# Mutating a minibinder against a YlbF family regulator

The target is a YlbF family regulator from Clostridia.

Target sequence: MNYDALRALEQSLRDSREVLEYKRLKELVEENETTRALIKEHKRLQMLVQMSSMAGQRVPEEEMQRFQQISSLLYAGTDTSRYLVAEMRLQQVMADIYNAINQASGLSLELPGLS

Starting minibinder: MSLLDEAKEQIKNSKHADIYFDYLDELKDLLEAAKKGDDSAYEKIEKLFADARKAVKDDDDDDLSLFYVAVSQLMFSFLSQ

Predicted starting complex, target first:
Amino acid sequence: MNYDALRALEQSLRDSREVLEYKRLKELVEENETTRALIKEHKRLQMLVQMSSMAGQRVPEEEMQRFQQISSLLYAGTDTSRYLVAEMRLQQVMADIYNAINQASGLSLELPGLS
Amino acid sequence: MSLLDEAKEQIKNSKHADIYFDYLDELKDLLEAAKKGDDSAYEKIEKLFADARKAVKDDDDDDLSLFYVAVSQLMFSFLSQ
């Protein structure tokens, strides 16, 4: 297989508005140590909820409430909400790339969270 | 009951429920547009959040907490699709 197209995609992604904005906002919001801790816990809880849903399992009520409380704190802030939107936008770009690769190969991969 | 309906149920008794419902309805529409590939939806979501924060900045803390829990549930529903 010719990997020149993969290298071109990698460069395009690295230079994309989606990646640059995500990295900029991540640096901005993580300057505050409390905000950095909330984002880290939000990511952990988001992964827990996604993995439990894929496995057909329920998330413990305490963990779901904590996820909702941290999420609401992050969406109430201007920079933190922009960060979450930028992350969501980049996640959609990544999903589009995975879907295109799966269609091209005919391989149907279901990838759990990448942490 | 839809995830939007569940979110609205949480805020239905708030003093400004009609304003919150309008913002949640718009957010749902924008998230659906983003999922269908409308890249302009993300800037509109950011603007929606900015407008909502300005409109609700003086609301009761309990009402604000319920509104942002509803926002969180709607955003989570989008990510899990």

Every structure and binding outcome here is computed, not measured.

## Helices 3 and 4

The first mutant changes the binder's isoleucine 45 to valine and phenylalanine 78 to lysine, and is predicted to be harmful. In helix 3, the shorter Val45 still grazes the target's Val85 but no longer reaches Met88. In helix 4, Lys78 lies against that methionine, as the phenylalanine did, and hydrogen-bonds to the target's Gln92. The new bond may not repay the loss of hydrophobic surface.

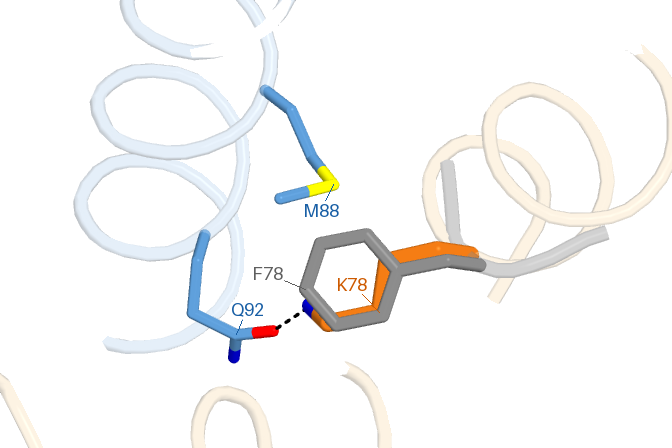
Phenylalanine 78 to lysine near the target's Met88 and Gln92, with the old binder overlaid on the new pose (old side chain gray, new orange, target residues blue). Each close-up shows one of several predicted models, with close polar atoms joined by dashes; the text follows the consensus of the predictions, so the two can differ.

With serine 72 to glutamine and glutamine 73 to asparagine, computed binding goes down. Ser72 hydrogen-bonds to the target's Ser71, whereas Gln72 reaches His42 and Tyr75 and leans on Phe67. Next door, Asn73 gives up its predecessor's contact with the target's Gln68. Extra hydrogen bonds evidently do not guarantee a predicted gain.

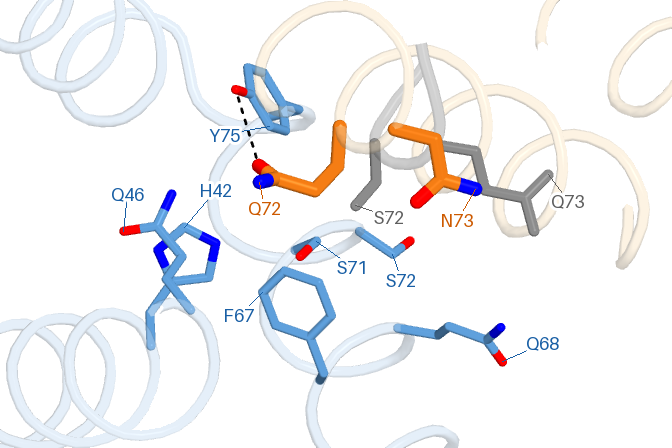
Serine 72 to glutamine and glutamine 73 to asparagine, among target residues including His42, Phe67, Gln68, Ser71 and Tyr75.

Changing tyrosine 42 to tryptophan and serine 65 to glutamate is expected to enhance affinity. Trp42 keeps the tyrosine's contacts with the target's Val85, Met88 and Arg89 and extends to Gln92. Glu65 only brushes the target's Ser72, where the serine had no lasting partner. The broad indole ring plausibly covers this patch better, though the mutations are not tested apart. This mutant becomes the parent sequence.

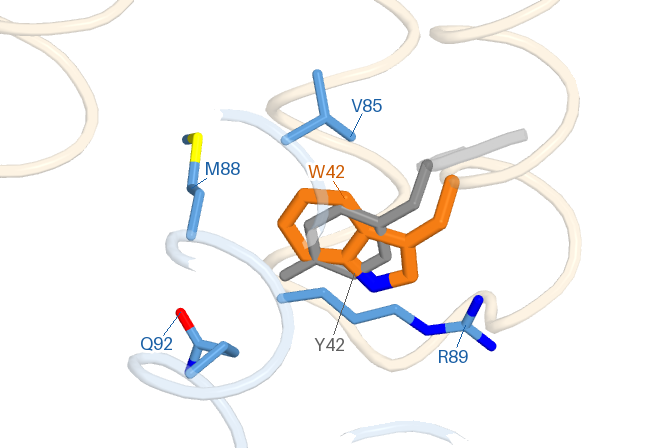
Tyrosine 42 to tryptophan beside the target's Val85, Met88, Arg89 and Gln92.

Glutamine 73 to lysine, paired with phenylalanine 78 to isoleucine, gives a predicted loss. Lys73 drops a faint contact with the target's Gln68, and Ile78 fails to reach Met88. Both replacements of the binder's Phe78 have now fared poorly, suggesting that its ring is useful, although each had a companion mutation.

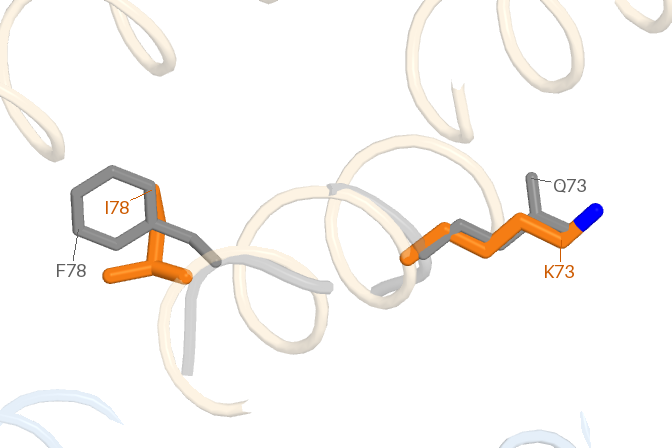
Phenylalanine 78 to isoleucine and glutamine 73 to lysine, with the old binder overlaid on the new pose.

The next mutant combines glutamate 46 to asparagine, valine 69 to glycine, methionine 75 to leucine and serine 80 to asparagine. Computed binding goes up. Asn46 settles against the target's Arg82 and Val85, which the glutamate only skimmed, while Leu75 preserves the methionine's contacts with the target's Tyr75 and Met88. Gly69 and Asn80, like their predecessors, touch the target lightly. The binder's Glu43 also switches its salt bridges from the target's Arg17 and Arg89 to Arg82. A closer fit may explain the result, but no single mutation can take the credit. All four enter the parent sequence.

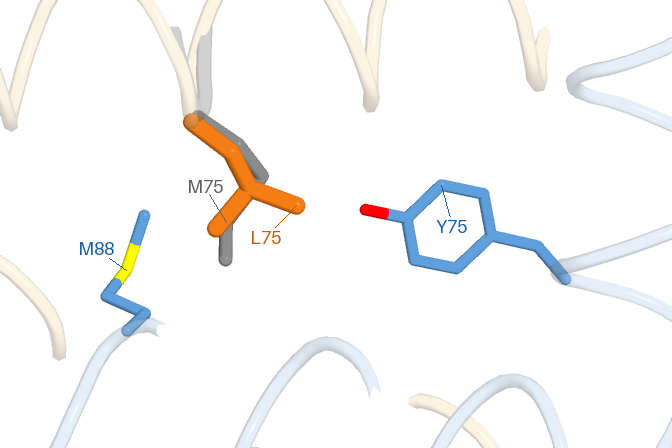
Methionine 75 to leucine beside the target's Tyr75 and Met88, with the old binder overlaid on the new pose.

## Contacts from helices 1 through 4

Leucine 3 to lysine with tryptophan 42 to tyrosine is predicted to be severely damaging. In the parent sequence, Leu3 of helix 1 grazes the target's Gln50 and Ser53, and Trp42 covers Met88, Arg89 and Gln92. The mutant cannot be placed reliably on the target, so there are no new contacts to compare. Losing the indole may matter, but the starting binder docks with Tyr42, so the lysine may share the blame.

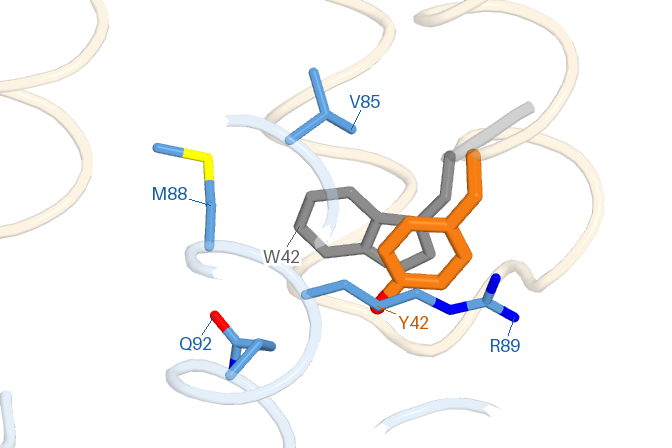
Tryptophan 42 to tyrosine, overlaid on the earlier design's pose near the target's Val85, Met88, Arg89 and Gln92.

Mutating leucine 66 to lysine and serine 72 to aspartate is predicted to be harmless. Either residue at binder position 66 just brushes the target's Gln68. Asp72 retains the serine's hydrogen bonds to the target's His42 and Ser71 and adds bonds to Gln46 and Tyr75. The cost of stripping water from a carboxylate may cancel their benefit. The parent sequence stays.

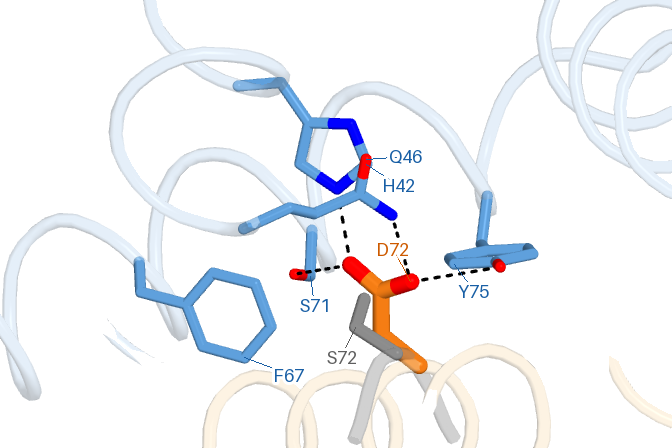
Serine 72 to aspartate among the target's His42, Gln46, Phe67, Ser71 and Tyr75.

A large predicted loss follows aspartate 39 to glutamate, glutamate 43 to glutamine, glutamate 65 to isoleucine and phenylalanine 76 to asparagine. The binder docks differently. Its positions 39 and 43 lose their salt bridges to the target's arginines, and Ile65 moves from the target's Gln68 and Gln69 to Ser81 and Arg82. Asn76 abandons the phenylalanine's site on the target's Gln46, Met47 and Gln50. Removing charges and an aromatic anchor together may leave too little to hold the original orientation.

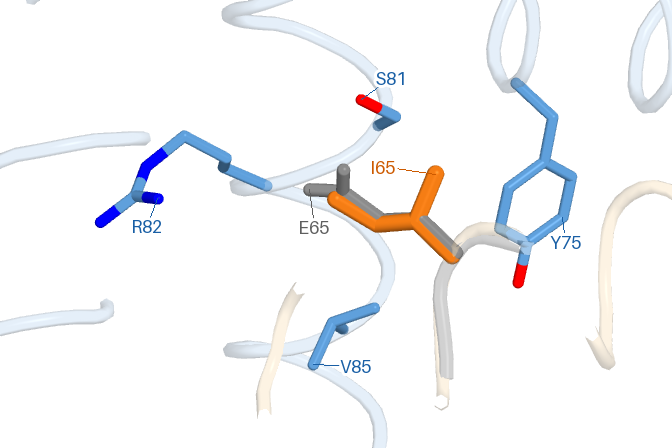
Glutamate 65 to isoleucine near the target's Tyr75, Ser81, Arg82 and Val85, with the old binder overlaid on the new pose.

Leucine 31 to alanine plus aspartate 39 to asparagine is predicted to be tolerated, though it is not adopted. Ala31, in helix 2, is too short to meet the target's Met88. Asn39 gives up salt bridges to the target's Arg17 and Arg89, but also removes a negative charge near Glu18. The lost attraction and relieved repulsion may roughly balance.

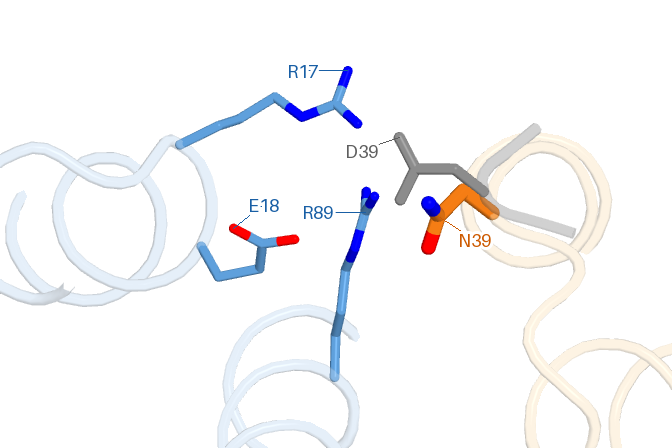
Aspartate 39 to asparagine near the target's Arg17, Glu18 and Arg89.

## The target's Gln46, Tyr75 and arginine patch

Computed binding holds about level with asparagine 46 to aspartate and phenylalanine 76 to leucine. Asp46 sits more loosely against the target's Arg82 and Val85. Leu76 keeps the target's Gln46 and trades Met47 and Gln50 for Val49, so a smaller hydrophobic side chain seems adequate here. The parent sequence is retained.

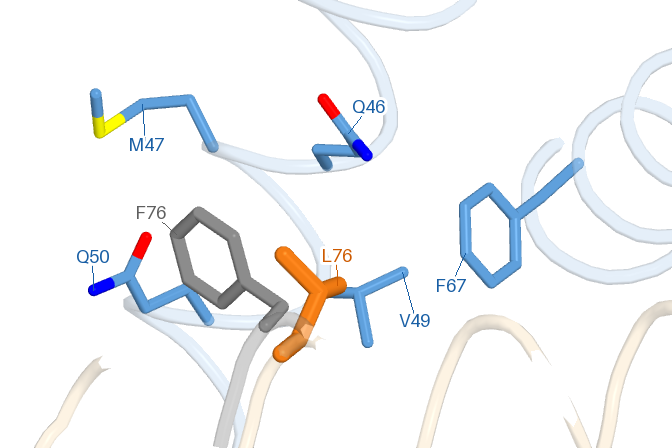
Phenylalanine 76 to leucine among the target's Gln46, Met47, Val49, Gln50 and Phe67.

Asparagine 46 to tryptophan, together with phenylalanine 76 to asparagine, is expected to reduce affinity. Trp46 rests on the target's Arg82 but loses Val85. Asn76 hydrogen-bonds to the backbone of the target's Gln46 while letting go of Met47 and Gln50. Both mutants carrying Asn76 fare poorly and the one with Leu76 does not, which suggests that this position needs nonpolar bulk.

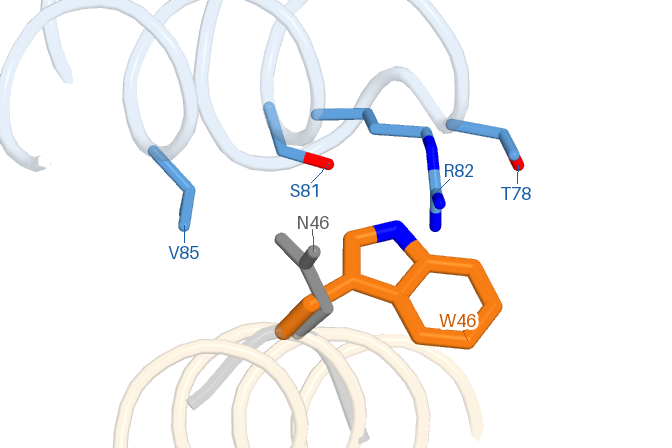
Asparagine 46 to tryptophan beside the target's Thr78, Ser81, Arg82 and Val85.

For aspartate 39 to glutamine and leucine 75 to tyrosine, computed binding goes down sharply. The binder shifts, with Gln39 losing the aspartate's salt bridges and the new tyrosine leaving the leucine's place against the target's Tyr75 and Met88. The binder's Leu79 also loses that methionine. Since a neutral amide at position 39 is tolerated in an earlier mutant, the likelier culprit is the tyrosine, perhaps too bulky for a site that accepts leucine or methionine.

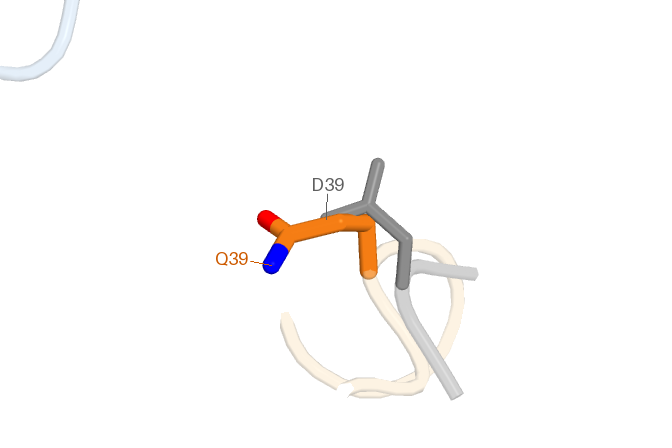
Aspartate 39 to glutamine, with the old binder overlaid on the new pose.

Glutamine 10 to aspartate and valine 71 to isoleucine bring no clear predicted gain or loss. Asp10 loses a glancing contact with the target's Gln68, and Ile71 lies against the target's Tyr75 just as valine does. There appears to be room for an extra carbon but no reward for it, and the parent sequence stands.

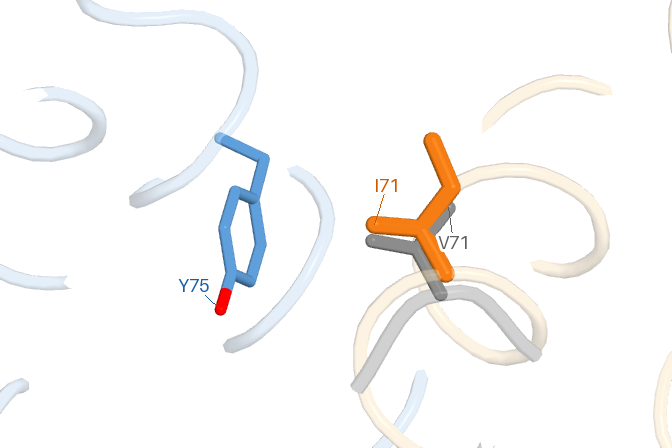
Valine 71 to isoleucine against the target's Tyr75.

The mutant with aspartate 39 to glutamate and glutamate 65 to asparagine leaves expected affinity about the same. Glu39 keeps the salt bridge to the target's Arg89, loses Arg17 and remains near the like-charged Glu18. Asn65 preserves contact with the target's Gln68 and Gln69, so that site does not seem to require a charge. Neither mutation is kept.

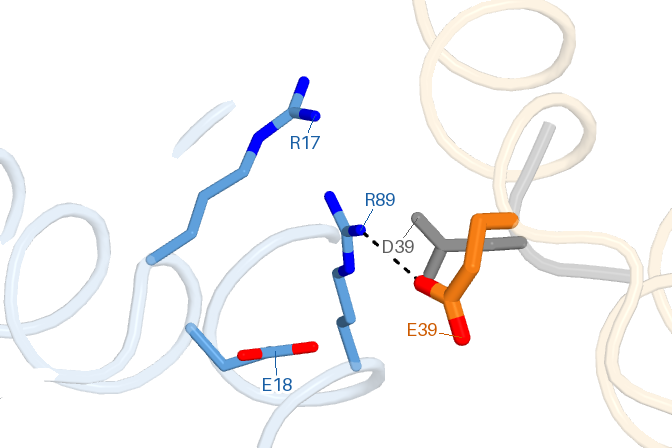
Aspartate 39 to glutamate near the target's Arg17, Glu18 and Arg89.

Leucine 3 to phenylalanine with aspartate 39 to asparagine is predicted to be harmless. Phe3 loses the leucine's light contacts with the target's Gln50 and Ser53, and Asn39 again reduces the salt bridges to a faint touch on Arg89. Neither set of contacts looks essential. The parent sequence is unchanged.

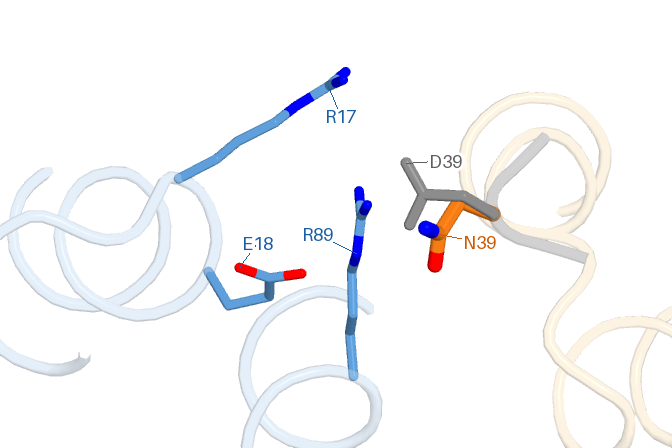
Aspartate 39 to asparagine beside the target's Arg17, Glu18 and Arg89.

## Around the target's Gln68 and Tyr75

Phenylalanine 21 to serine and phenylalanine 49 to leucine are together predicted to be advantageous. Binder position 21, in helix 2, is off the interface in both forms. Leu49, in helix 3, keeps the target's Tyr75 but releases Val85. Meanwhile, the binder's Trp42 gains Val85, its Tyr68 gains the target's Ala76, and its Ser72 adds a hydrogen bond to the target's Gln46. Removing bulk may let the helices seat better, though either mutation could be responsible. This becomes the parent sequence.

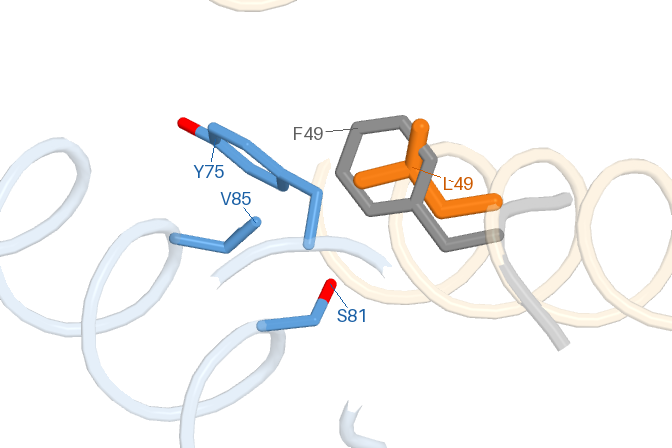
Phenylalanine 49 to leucine near the target's Tyr75, Ser81 and Val85.

Tyrosine 68 to phenylalanine, along with serine 77 to methionine, is predicted to be tolerated. Phe68 still covers the target's Ser71, Ser72 and Tyr75, losing only Ala76, while Met77 forfeits a hydrogen bond to the target's Gln50. Both hydroxyl groups appear dispensable, but with no predicted gain the parent sequence keeps them.

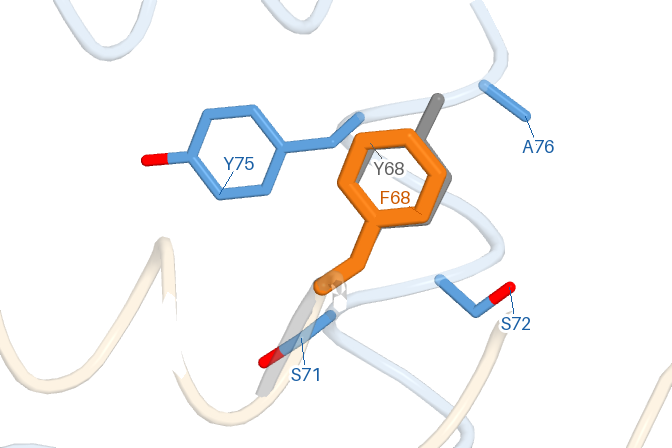
Tyrosine 68 to phenylalanine against the target's Ser71, Ser72, Tyr75 and Ala76.

Changing leucine 49 to isoleucine and glutamate 65 to leucine is predicted to be harmful. Both keep their target partners, Tyr75 for Ile49 and Gln68 and Gln69 for Leu65. However, the binder's Trp42 loses the target's Val85, and its Val71 loses Tyr75. Isoleucine's branch near the backbone may disturb the fit, or leucine may suit the polar glutamines poorly.

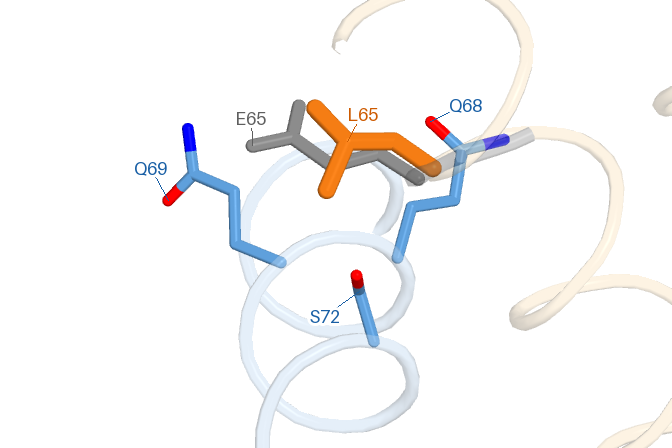
Glutamate 65 to leucine beside the target's Gln68, Gln69 and Ser72.

Glutamate 6 to aspartate, tyrosine 68 to phenylalanine, valine 71 to glutamate and glutamine 73 to leucine are expected to reduce affinity greatly. The shorter Asp6 loses a hydrogen bond to the target's Ser53, and Phe68 loses Ser71 and Ala76. Glu71 puts a charge against the target's Tyr75, while Leu73 leaves Val49 and Phe67 for Gln68. Phe68 is tolerated in an earlier mutant, so suspicion falls on the other mutations, especially the charge at a formerly hydrophobic contact.

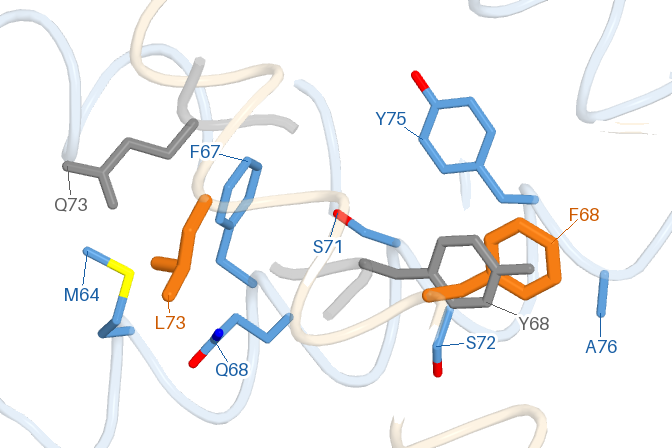
Tyrosine 68 to phenylalanine and glutamine 73 to leucine, among target residues including Phe67, Gln68, Ser71, Tyr75 and Ala76.

## The whole interface

The best design carries Ser21, Trp42, Asn46, Leu49, Glu65, Gly69, Leu75 and Asn80. It is predicted to bind far better than the starting minibinder, with a confidently modelled interface.

Final sequence: MSLLDEAKEQIKNSKHADIYSDYLDELKDLLEAAKKGDDSAWEKINKLLADARKAVKDDDDDDLELFYGAVSQLLFSFLNQ

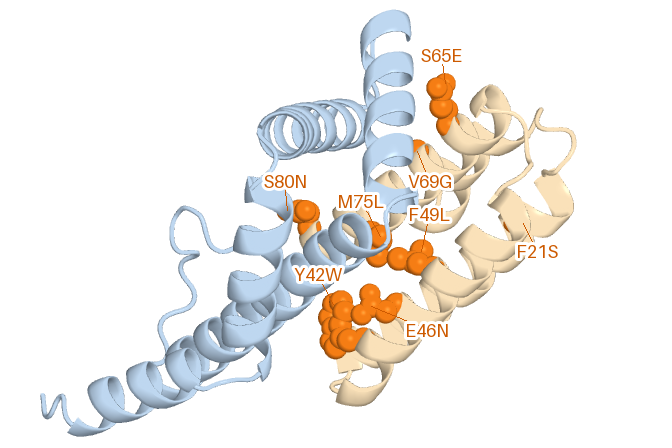
The final complex, with the target pale blue, the binder pale orange and side chains that differ from the start as orange spheres.

The predictions favor hydrophobic coverage of the target's Tyr75, Val85 and Met88, mainly from helices 3 and 4. On the binder, that means tryptophan at 42, leucine at 49, 75 and 79, an aromatic ring at 68, and valine or isoleucine at 71. Phenylalanine or leucine at 76 covers a further patch around the target's Gln46.

At the polar sites, the predictions favor serine or aspartate at binder position 72, facing the target's His42, Gln46 and Ser71, along with asparagine or aspartate at 46 and glutamate or asparagine at 65. The final binder's Glu43 pairs with the target's Arg82, and its Arg53 hydrogen-bonds to Ser81 and the Tyr75 backbone. The charge at binder position 39 appears optional.

The predictions disfavor tyrosine at binder position 75, asparagine at 76, glutamate at 71, hydrophobic residues at 65, and the tested replacements of Gln73 and Phe78. Each warning comes from mutants with several changes and is therefore tentative. Overall, the models favor well-fitted nonpolar side chains over added hydrogen bonds.